Designing a minibinder against a DUF3883 domain, round by round

The target is a DUF3883 domain-containing protein from Helicobacter saguini.

Target sequence: MYFVEIKGLNEAKGNFLLTQKEYEIAQKFSQNYCLYIVSNFKEKPKESVFFNPLESFSFKEIKKEITQISYQGAF

Starting binder, 72 residues: EETFVSAEFDRVEDDNGEDYEAYVRIRQIPNGVIVFVFLRDKDGEEIVAAKTLQNGVFTELTREEAEAEYNQ

The predicted pose of the binder on its target:
Amino acid sequence: MYFVEIKGLNEAKGNFLLTQKEYEIAQKFSQNYCLYIVSNFKEKPKESVFFNPLESFSFKEIKKEITQISYQGAF
Amino acid sequence: EETFVSAEFDRVEDDNGEDYEAYVRIRQIPNGVIVFVFLRDKDGEEIVAAKTLQNGVFTELTREEAEAEYNQ
Repeated sequence: MYFVEIKGLNEAKGNFLLTQKEYEIAQKFSQNYCLYIVSNFKEKPKESVFFNPLESFSFKEIKKEITQISYQGAF
Repeated sequence: EETFVSAEFDRVEDDNGEDYEAYVRIRQIPNGVIVFVFLRDKDGEEIVAAKTLQNGVFTELTREEAEAEYNQ
């Protein structure tokens, strides 16, 4: 069983967010999880692929007053 | 074997506030998926990227290959 998360971002590079649910799925699937980022839509779309991203990125937990947890990575 | 796909795109807007819509369409294939990335504006839509994710292997499609595959 394999999971692919796709993120579309306006900027060529920058920060992306995983919701708490997305992060938990990334933990569960580990080596069977792929993050596919399509970015730079204002010009020429770019594609970036990261297998098992929790092993490759250091994520920062973001907690706001609305009790929603997201995890920020940079690529 | 199943491949689950989830997708989320930021609101797409250029510096002049013109509306663009970016989205994906997914085709299930044996042991994988084909992901088609679209960009749409008021004049129409086009495939701007496509990738086959099969057996843990990525294969990039050209726009011509993607259009041919999508229209099958």

Every structure and every binding effect described here was computed, not measured in a laboratory.

The first round made four changes to the starting binder: E2P in a loop, T3V and E8T on the first strand, and V37I on the third. The model gave no dependable pose for the starting design, so what the old residues touched is unknown. The new version is predicted to bind better, and it became the reference, the design that later rounds build on. In its pose, T8 paired backbone to backbone with the target's I6 and G8 and rested against K7. V3 lay against the target's Y2, I37 against Y36 and V38, and P2 made slight contact with Y2. A likely contribution is the greasy side chains at 3 and 37, which suit those neighbors, but the four changes were not separated.

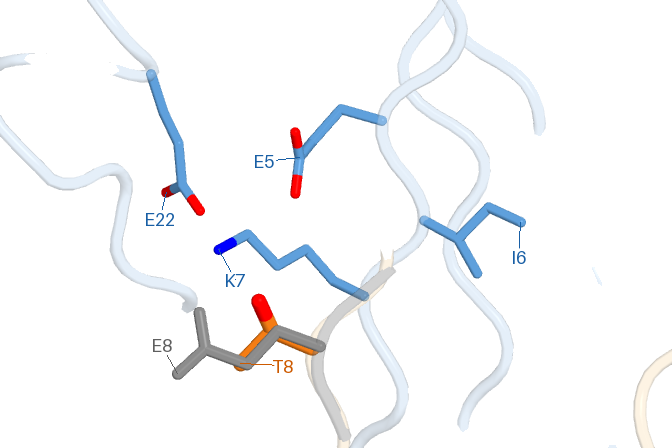
E8T, with the old side chain in gray, the new one in orange and the target's E5, I6, K7 and E22 in blue. The close-ups each come from a single predicted structure, whose polar contacts are dashed; the text goes by what most predictions agree on, which may be fewer bonds.

The next round combined V5Y, A7M, D10L and E60W. In the reference, the binder's V5 and A7 both touched the target's I6. D10 paired through its backbone with G8, lay against L9, and used its side chain to hydrogen-bond to the backbone of N10. E60 sat near the target's E47, a pairing of like charges. Together the changes are predicted to weaken binding greatly, and the reference stayed. The variant had no dependable pose, so no new contacts can be described. Larger side chains at 5 and 7 may have crowded I6, and L10 could not replace the acid's hydrogen bond, but the blame cannot be divided.

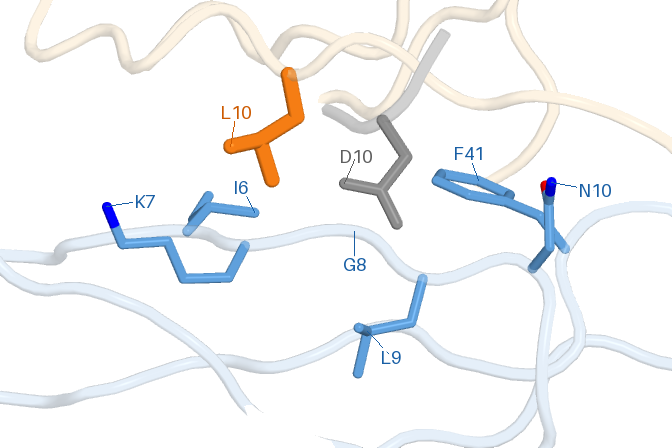
D10L, with the target's I6, K7, G8, L9, N10 and F41.

F4I, T8D and F58L came next. The binder's F4 touched the target's M1 and F3 and paired through its backbone with Y2 and V4. T8 had the contacts described earlier, and F58, on the fifth strand, lay against C34, V49 and F51. By the model, this version is far less likely to bind, so it was dropped. Again there was no trustworthy pose. Two changes removed aromatic rings from greasy surroundings, which may have cost contact, though the trio was only tested together.

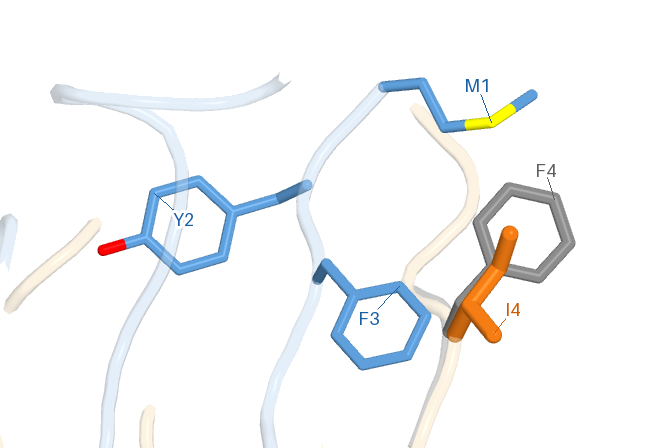
F4I, with the target's M1, Y2 and F3.

A7R, Y20F and E60R were then tried on the same reference. A7 touched the target's I6, Y20 had no lasting contact with the target, and E60 was still close to the target's E47. The combination is expected to reduce affinity sharply, and it was not kept. The interface could not be placed with confidence. Arginine at 60 would have swapped a like charge for an opposite one, yet that was not enough to carry the set. One plausible burden is A7R, which puts a long, charged side chain where a small one had faced a greasy isoleucine.

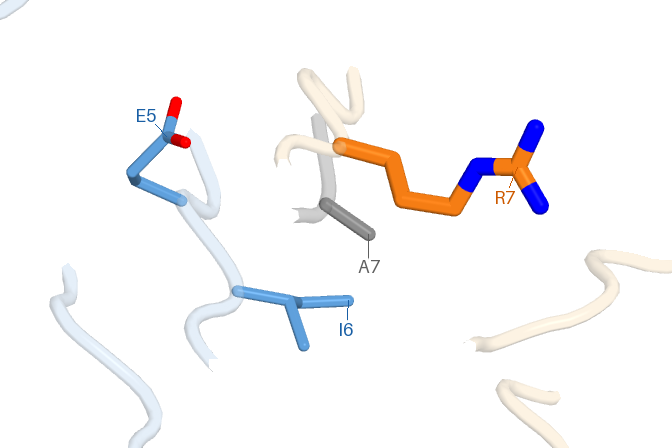
A7R, with the target's E5 and I6.

Another four-part round brought D10H, V12W, D14E and F58Y. D10 held its bonds to the target's G8 and N10, V12 lay against F41, D14 only grazed K42, and F58 filled its place beside C34, V49 and F51. Binding is predicted to be much worse, and the reference was unchanged. With no reliable pose for the variant, the contacts offer no explanation. Tyrosine at 58 does add a polar group in a mostly greasy spot, which may be unhelpful, but three other changes came with it.

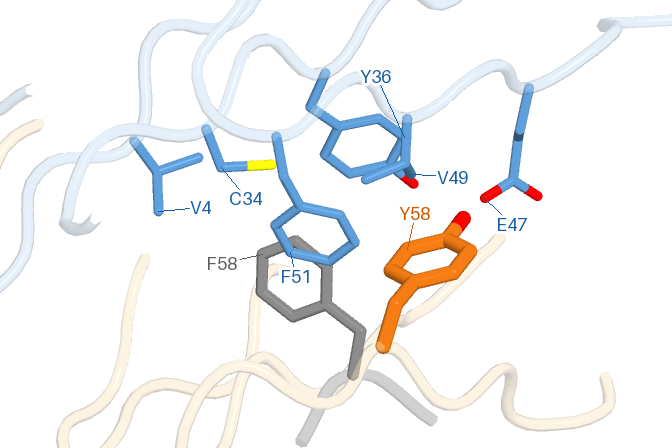
F58Y laid onto the earlier design's pose, with the target's V4, C34, Y36, E47, V49 and F51.

A single change followed: A49K, on the binder's fourth strand. The alanine had rested against the target's E47. Lysine there is predicted to impair binding badly, so A49 remained. This is a surprise on charge alone, since a lysine beside a glutamate should be welcome. The model found no dependable pose, and nothing in the contacts explains the loss.

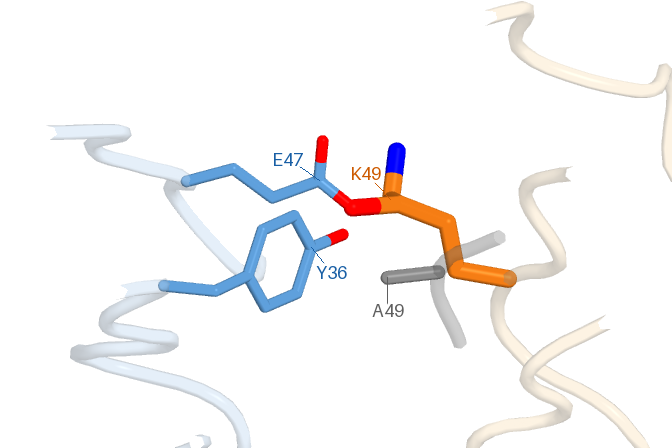
A49K, with the target's Y36 and E47.

D10E, A22P and F58L were tested together. D10 and F58 had the same contacts as before, while A22, on the second strand, touched the target's F41. This time the model expects essentially no change in binding, and the set was not carried forward. E10 kept every contact D10 had made, including the side-chain bond to N10's backbone, and P22 still met F41. L58 kept only V49, and T8 lost its contact with K7. Glutamate probably serves at 10 because it has the same charge and can still reach that bond.

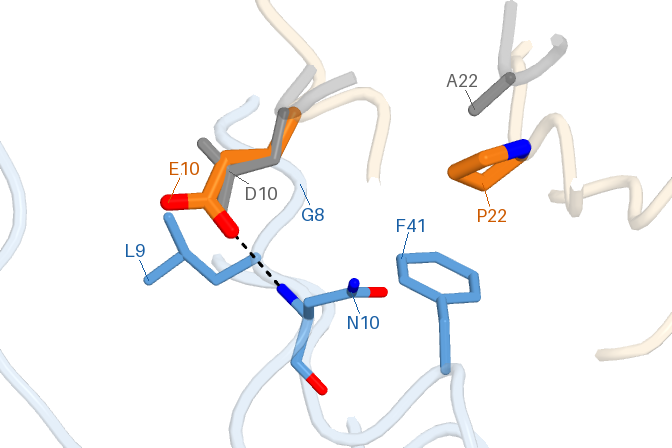
D10E and A22P, with the target's G8, L9, N10 and F41.

L53F was a lone change on the fourth strand, where the leucine had touched the target's Y2. It is predicted to strengthen binding, and F53 entered the reference. The new ring reached Y2, V4, C34 and F51. Nearby, F4 gained contact with F29, A49 with V38, and F58 with V4. The larger aromatic side chain most likely helped by covering more of this greasy patch.

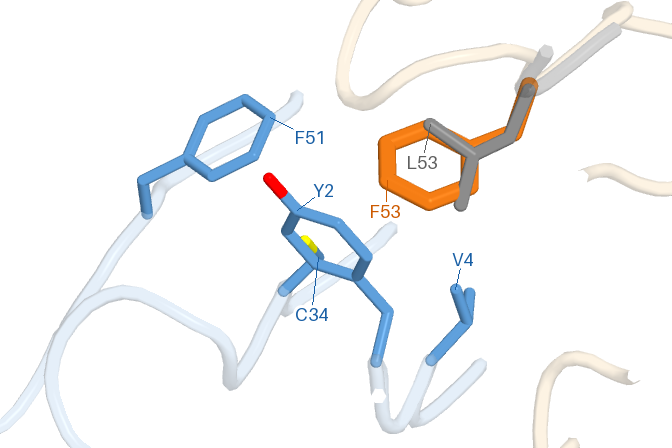
L53F, with the target's Y2, V4, C34 and F51.

On that updated reference, the next round tried V5Y, F9V, E13D and G56V. V5 touched the target's I6, and F9 lay against G8 and F41. E13 made a hydrogen bond to K42 through its own backbone, and G56 lightly met Y2 and F51. The group is predicted to bind far worse and was set aside. No dependable pose came out of it. F9V leaves a smaller, non-aromatic side chain facing F41, a reasonable suspect, but the other changes cannot be cleared.

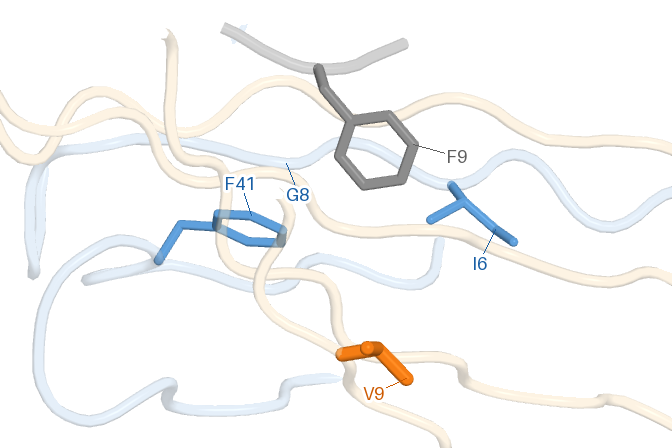
F9V laid onto the earlier design's pose, with the target's I6, G8 and F41.

Next came E13M alone, in the loop after the first strand, where the glutamate's backbone bonded to the target's K42. The change is expected to enhance affinity, and M13 joined the reference. The backbone bond survived, as it does not depend on the side chain. Elsewhere, V35 lost its contacts with I6 and Y36. Nothing gained at the interface accounts for the improvement, so its cause is open.

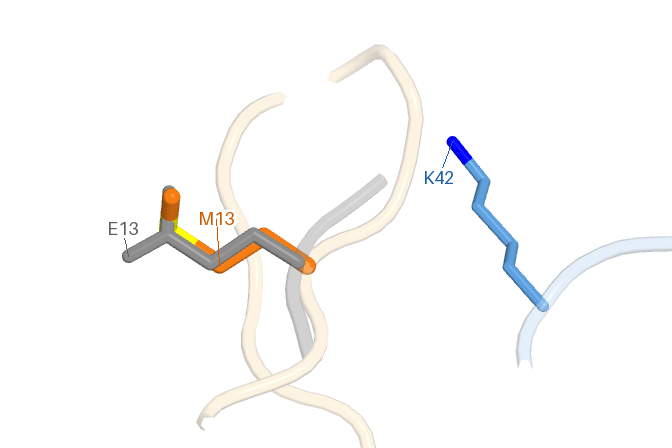
E13M, with the target's K42.

S6Q, T8Q and D10T were made together along the edge where the binder's first strand pairs with the target. S6 touched F3, hydrogen-bonded to E5, and paired by backbone with V4 and I6. T8 paired with I6 and G8, and D10 still bonded to N10's backbone while now also lying against N10. By the model, the triple variant is much less likely to bind, and it was rejected. The backbone pairing persisted, and Q6 and Q8 even added contacts to E5 and K7. T10, however, bonded to G8's backbone instead of N10's and no longer touched L9 or N10. Contacts from F4 to F29, V12 to K42 and I37 to Y36 also vanished. The shorter, uncharged side chain at 10 may be the weak point, though the trio hides each share.

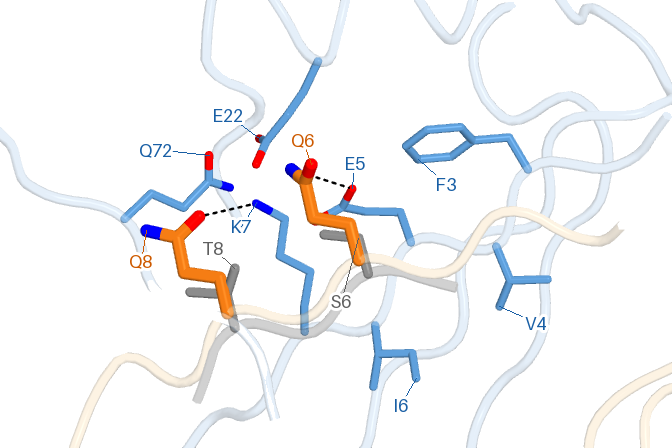
S6Q and T8Q, with the target's F3, V4, E5, I6 and K7.

F38I, A49K and K51F formed the next set. F38 barely met the target's F41. A49 touched V38 and E47, and K51 lay against Y36, E47 and V49 while forming a salt bridge with E47. The trio is predicted to improve binding, and all three changes went into the reference. K49 now made the salt bridge with E47, bonded to P45's backbone, and touched V38 and P45. F51 lay against I6 and Y36, while I38 had no lasting contact. E60 gained a hydrogen bond to Y36, though V5 lost I6 and D15 lost its salt bridge with K42. One reading is that the lysine moved to a better place for E47, freeing 51 for an aromatic ring. That might also be why A49K fared so differently here than alone, but the reference had changed too.

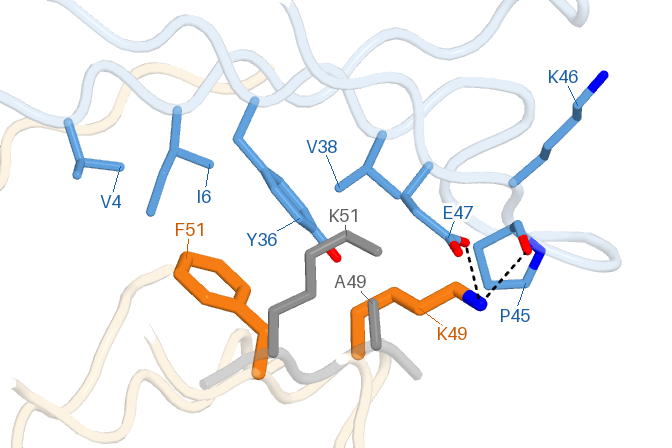
A49K and K51F, with the target's V4, I6, Y36, V38, P45, K46 and E47.

A7V was tested by itself. A7 touched the target's I6, and the valine is predicted to weaken binding, so alanine stayed. V7 still met I6, but P2 lost its backbone pairing with Y2, R11 its backbone bond to N10, and A22 its contact with F41. Some small contacts appeared, including V3 with Y2. The extra bulk may have shifted the strand slightly.

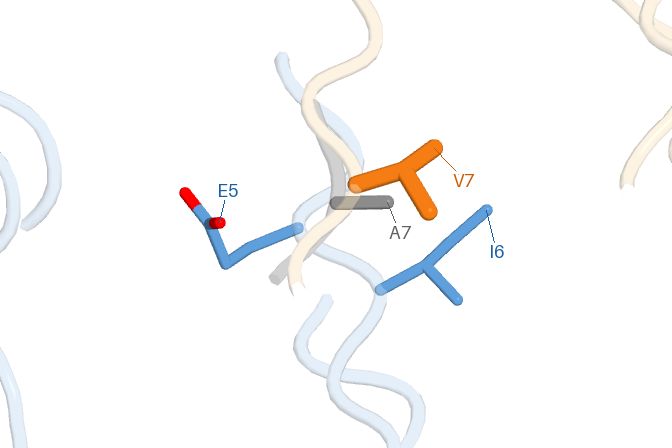
A7V, with the target's E5 and I6.

F9M was another single change, at a phenylalanine that now touched the target's I6, G8 and F41. The methionine is predicted to bind worse, and F9 was kept. M9 held on to F41 only, and K49 lost its bond to P45's backbone. A flexible, non-aromatic side chain seems a poorer partner for this surface, in keeping with the failed set that held F9V.

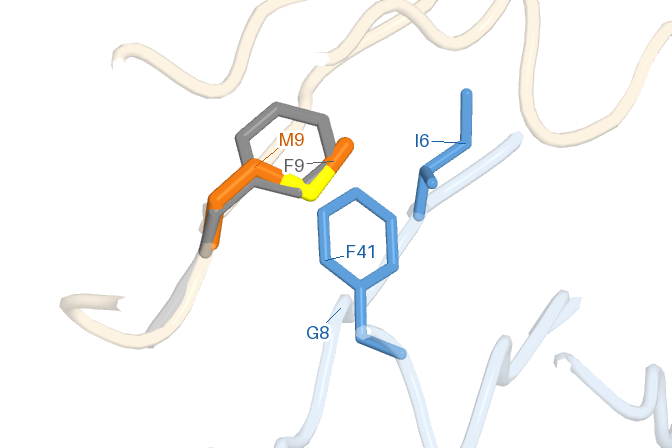
F9M, with the target's I6, G8 and F41.

S6N replaced one small polar residue with another, at the position that bonds to the target's E5 and touches F3. The model sees no real difference in binding, and S6 stayed in place. N6 kept all the old contacts and added one with E5, which evidently brought no predicted gain.

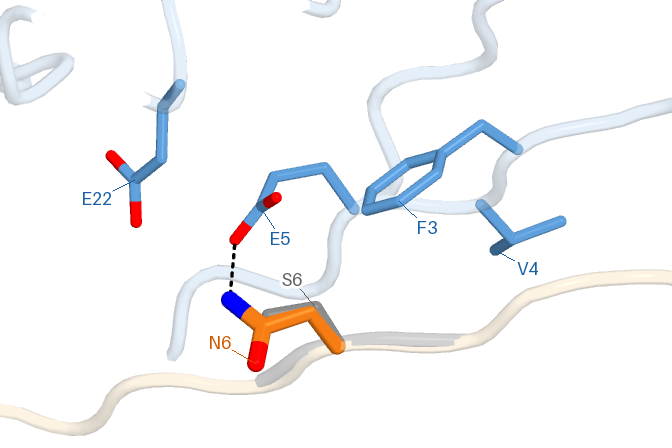
S6N, with the target's F3, V4, E5 and E22.

D10L was then tried on its own. The aspartate paired by backbone with G8, lay against L9 and N10, and bonded through its side chain to N10's backbone. Leucine is predicted to impair binding severely, so D10 remained. L10 kept the pairing with G8 and the contact with L9 but lost N10 entirely, and F4 lost F29 while V12 lost K42. The missing hydrogen bond, which leucine's greasy side chain cannot make, is the likeliest reason.

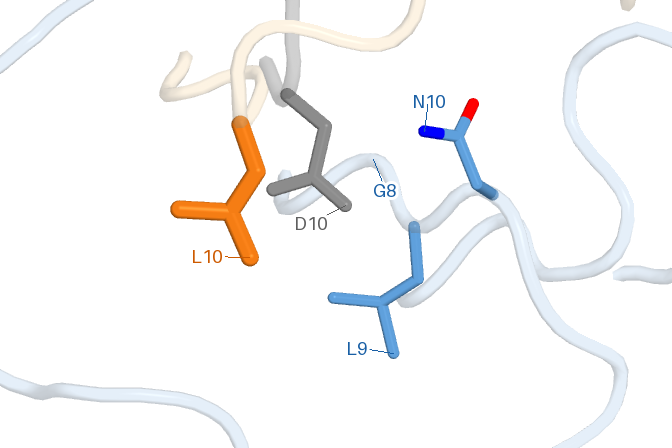
D10L, with the target's G8, L9 and N10.

The best design is therefore the one that took in F38I, A49K and K51F, on top of E2P, T3V, E8T, V37I, L53F and E13M. It is predicted to bind far better than the starting binder, with an interface the model places confidently.

Final binder: EPVFVSATFDRVMDDNGEDYEAYVRIRQIPNGVIVFIILRDKDGEEIVKAFTFQNGVFTELTREEAEAEYNQ

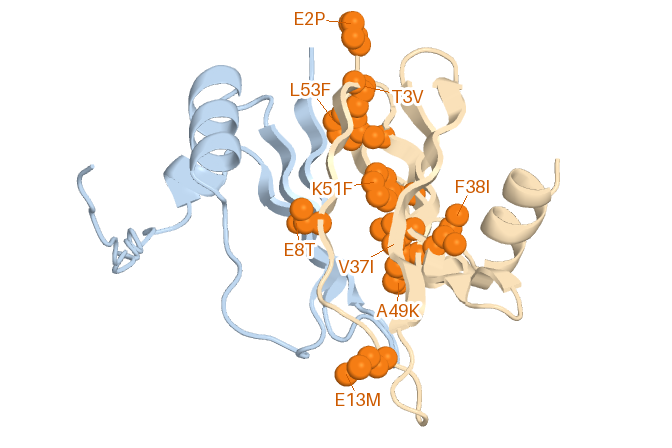
The whole final complex, with the target in pale blue, the binder in pale orange and the side chains that differ from the start as orange spheres.

What the predictions favor is a binder strand that pairs by backbone with the target's edge from Y2 to G8, with suitable side chains along it. Position 7 should stay small: valine alone did worse, and methionine and arginine appeared only in failed sets. Position 9 calls for phenylalanine against I6, G8 and F41. Position 10 wants an acid that can bond to N10's backbone: aspartate works, glutamate was tolerated in a mixed set, and leucine alone was very costly. Position 6 accepts serine or asparagine. On the fourth strand, phenylalanine at 53 suits the greasy patch of Y2, V4, C34 and F51. Lysine at 49, facing E47, together with phenylalanine at 51, near I6 and Y36, looks favorable as part of a set, but lysine at 49 failed alone in an earlier reference. Position 58 also sits in greasy surroundings; phenylalanine is the safe choice, while leucine's record is mixed. Methionine at 13 helped for reasons the contacts do not show. The things to avoid are bulk at 7, loss of the ring at 9, and a greasy side chain at 10.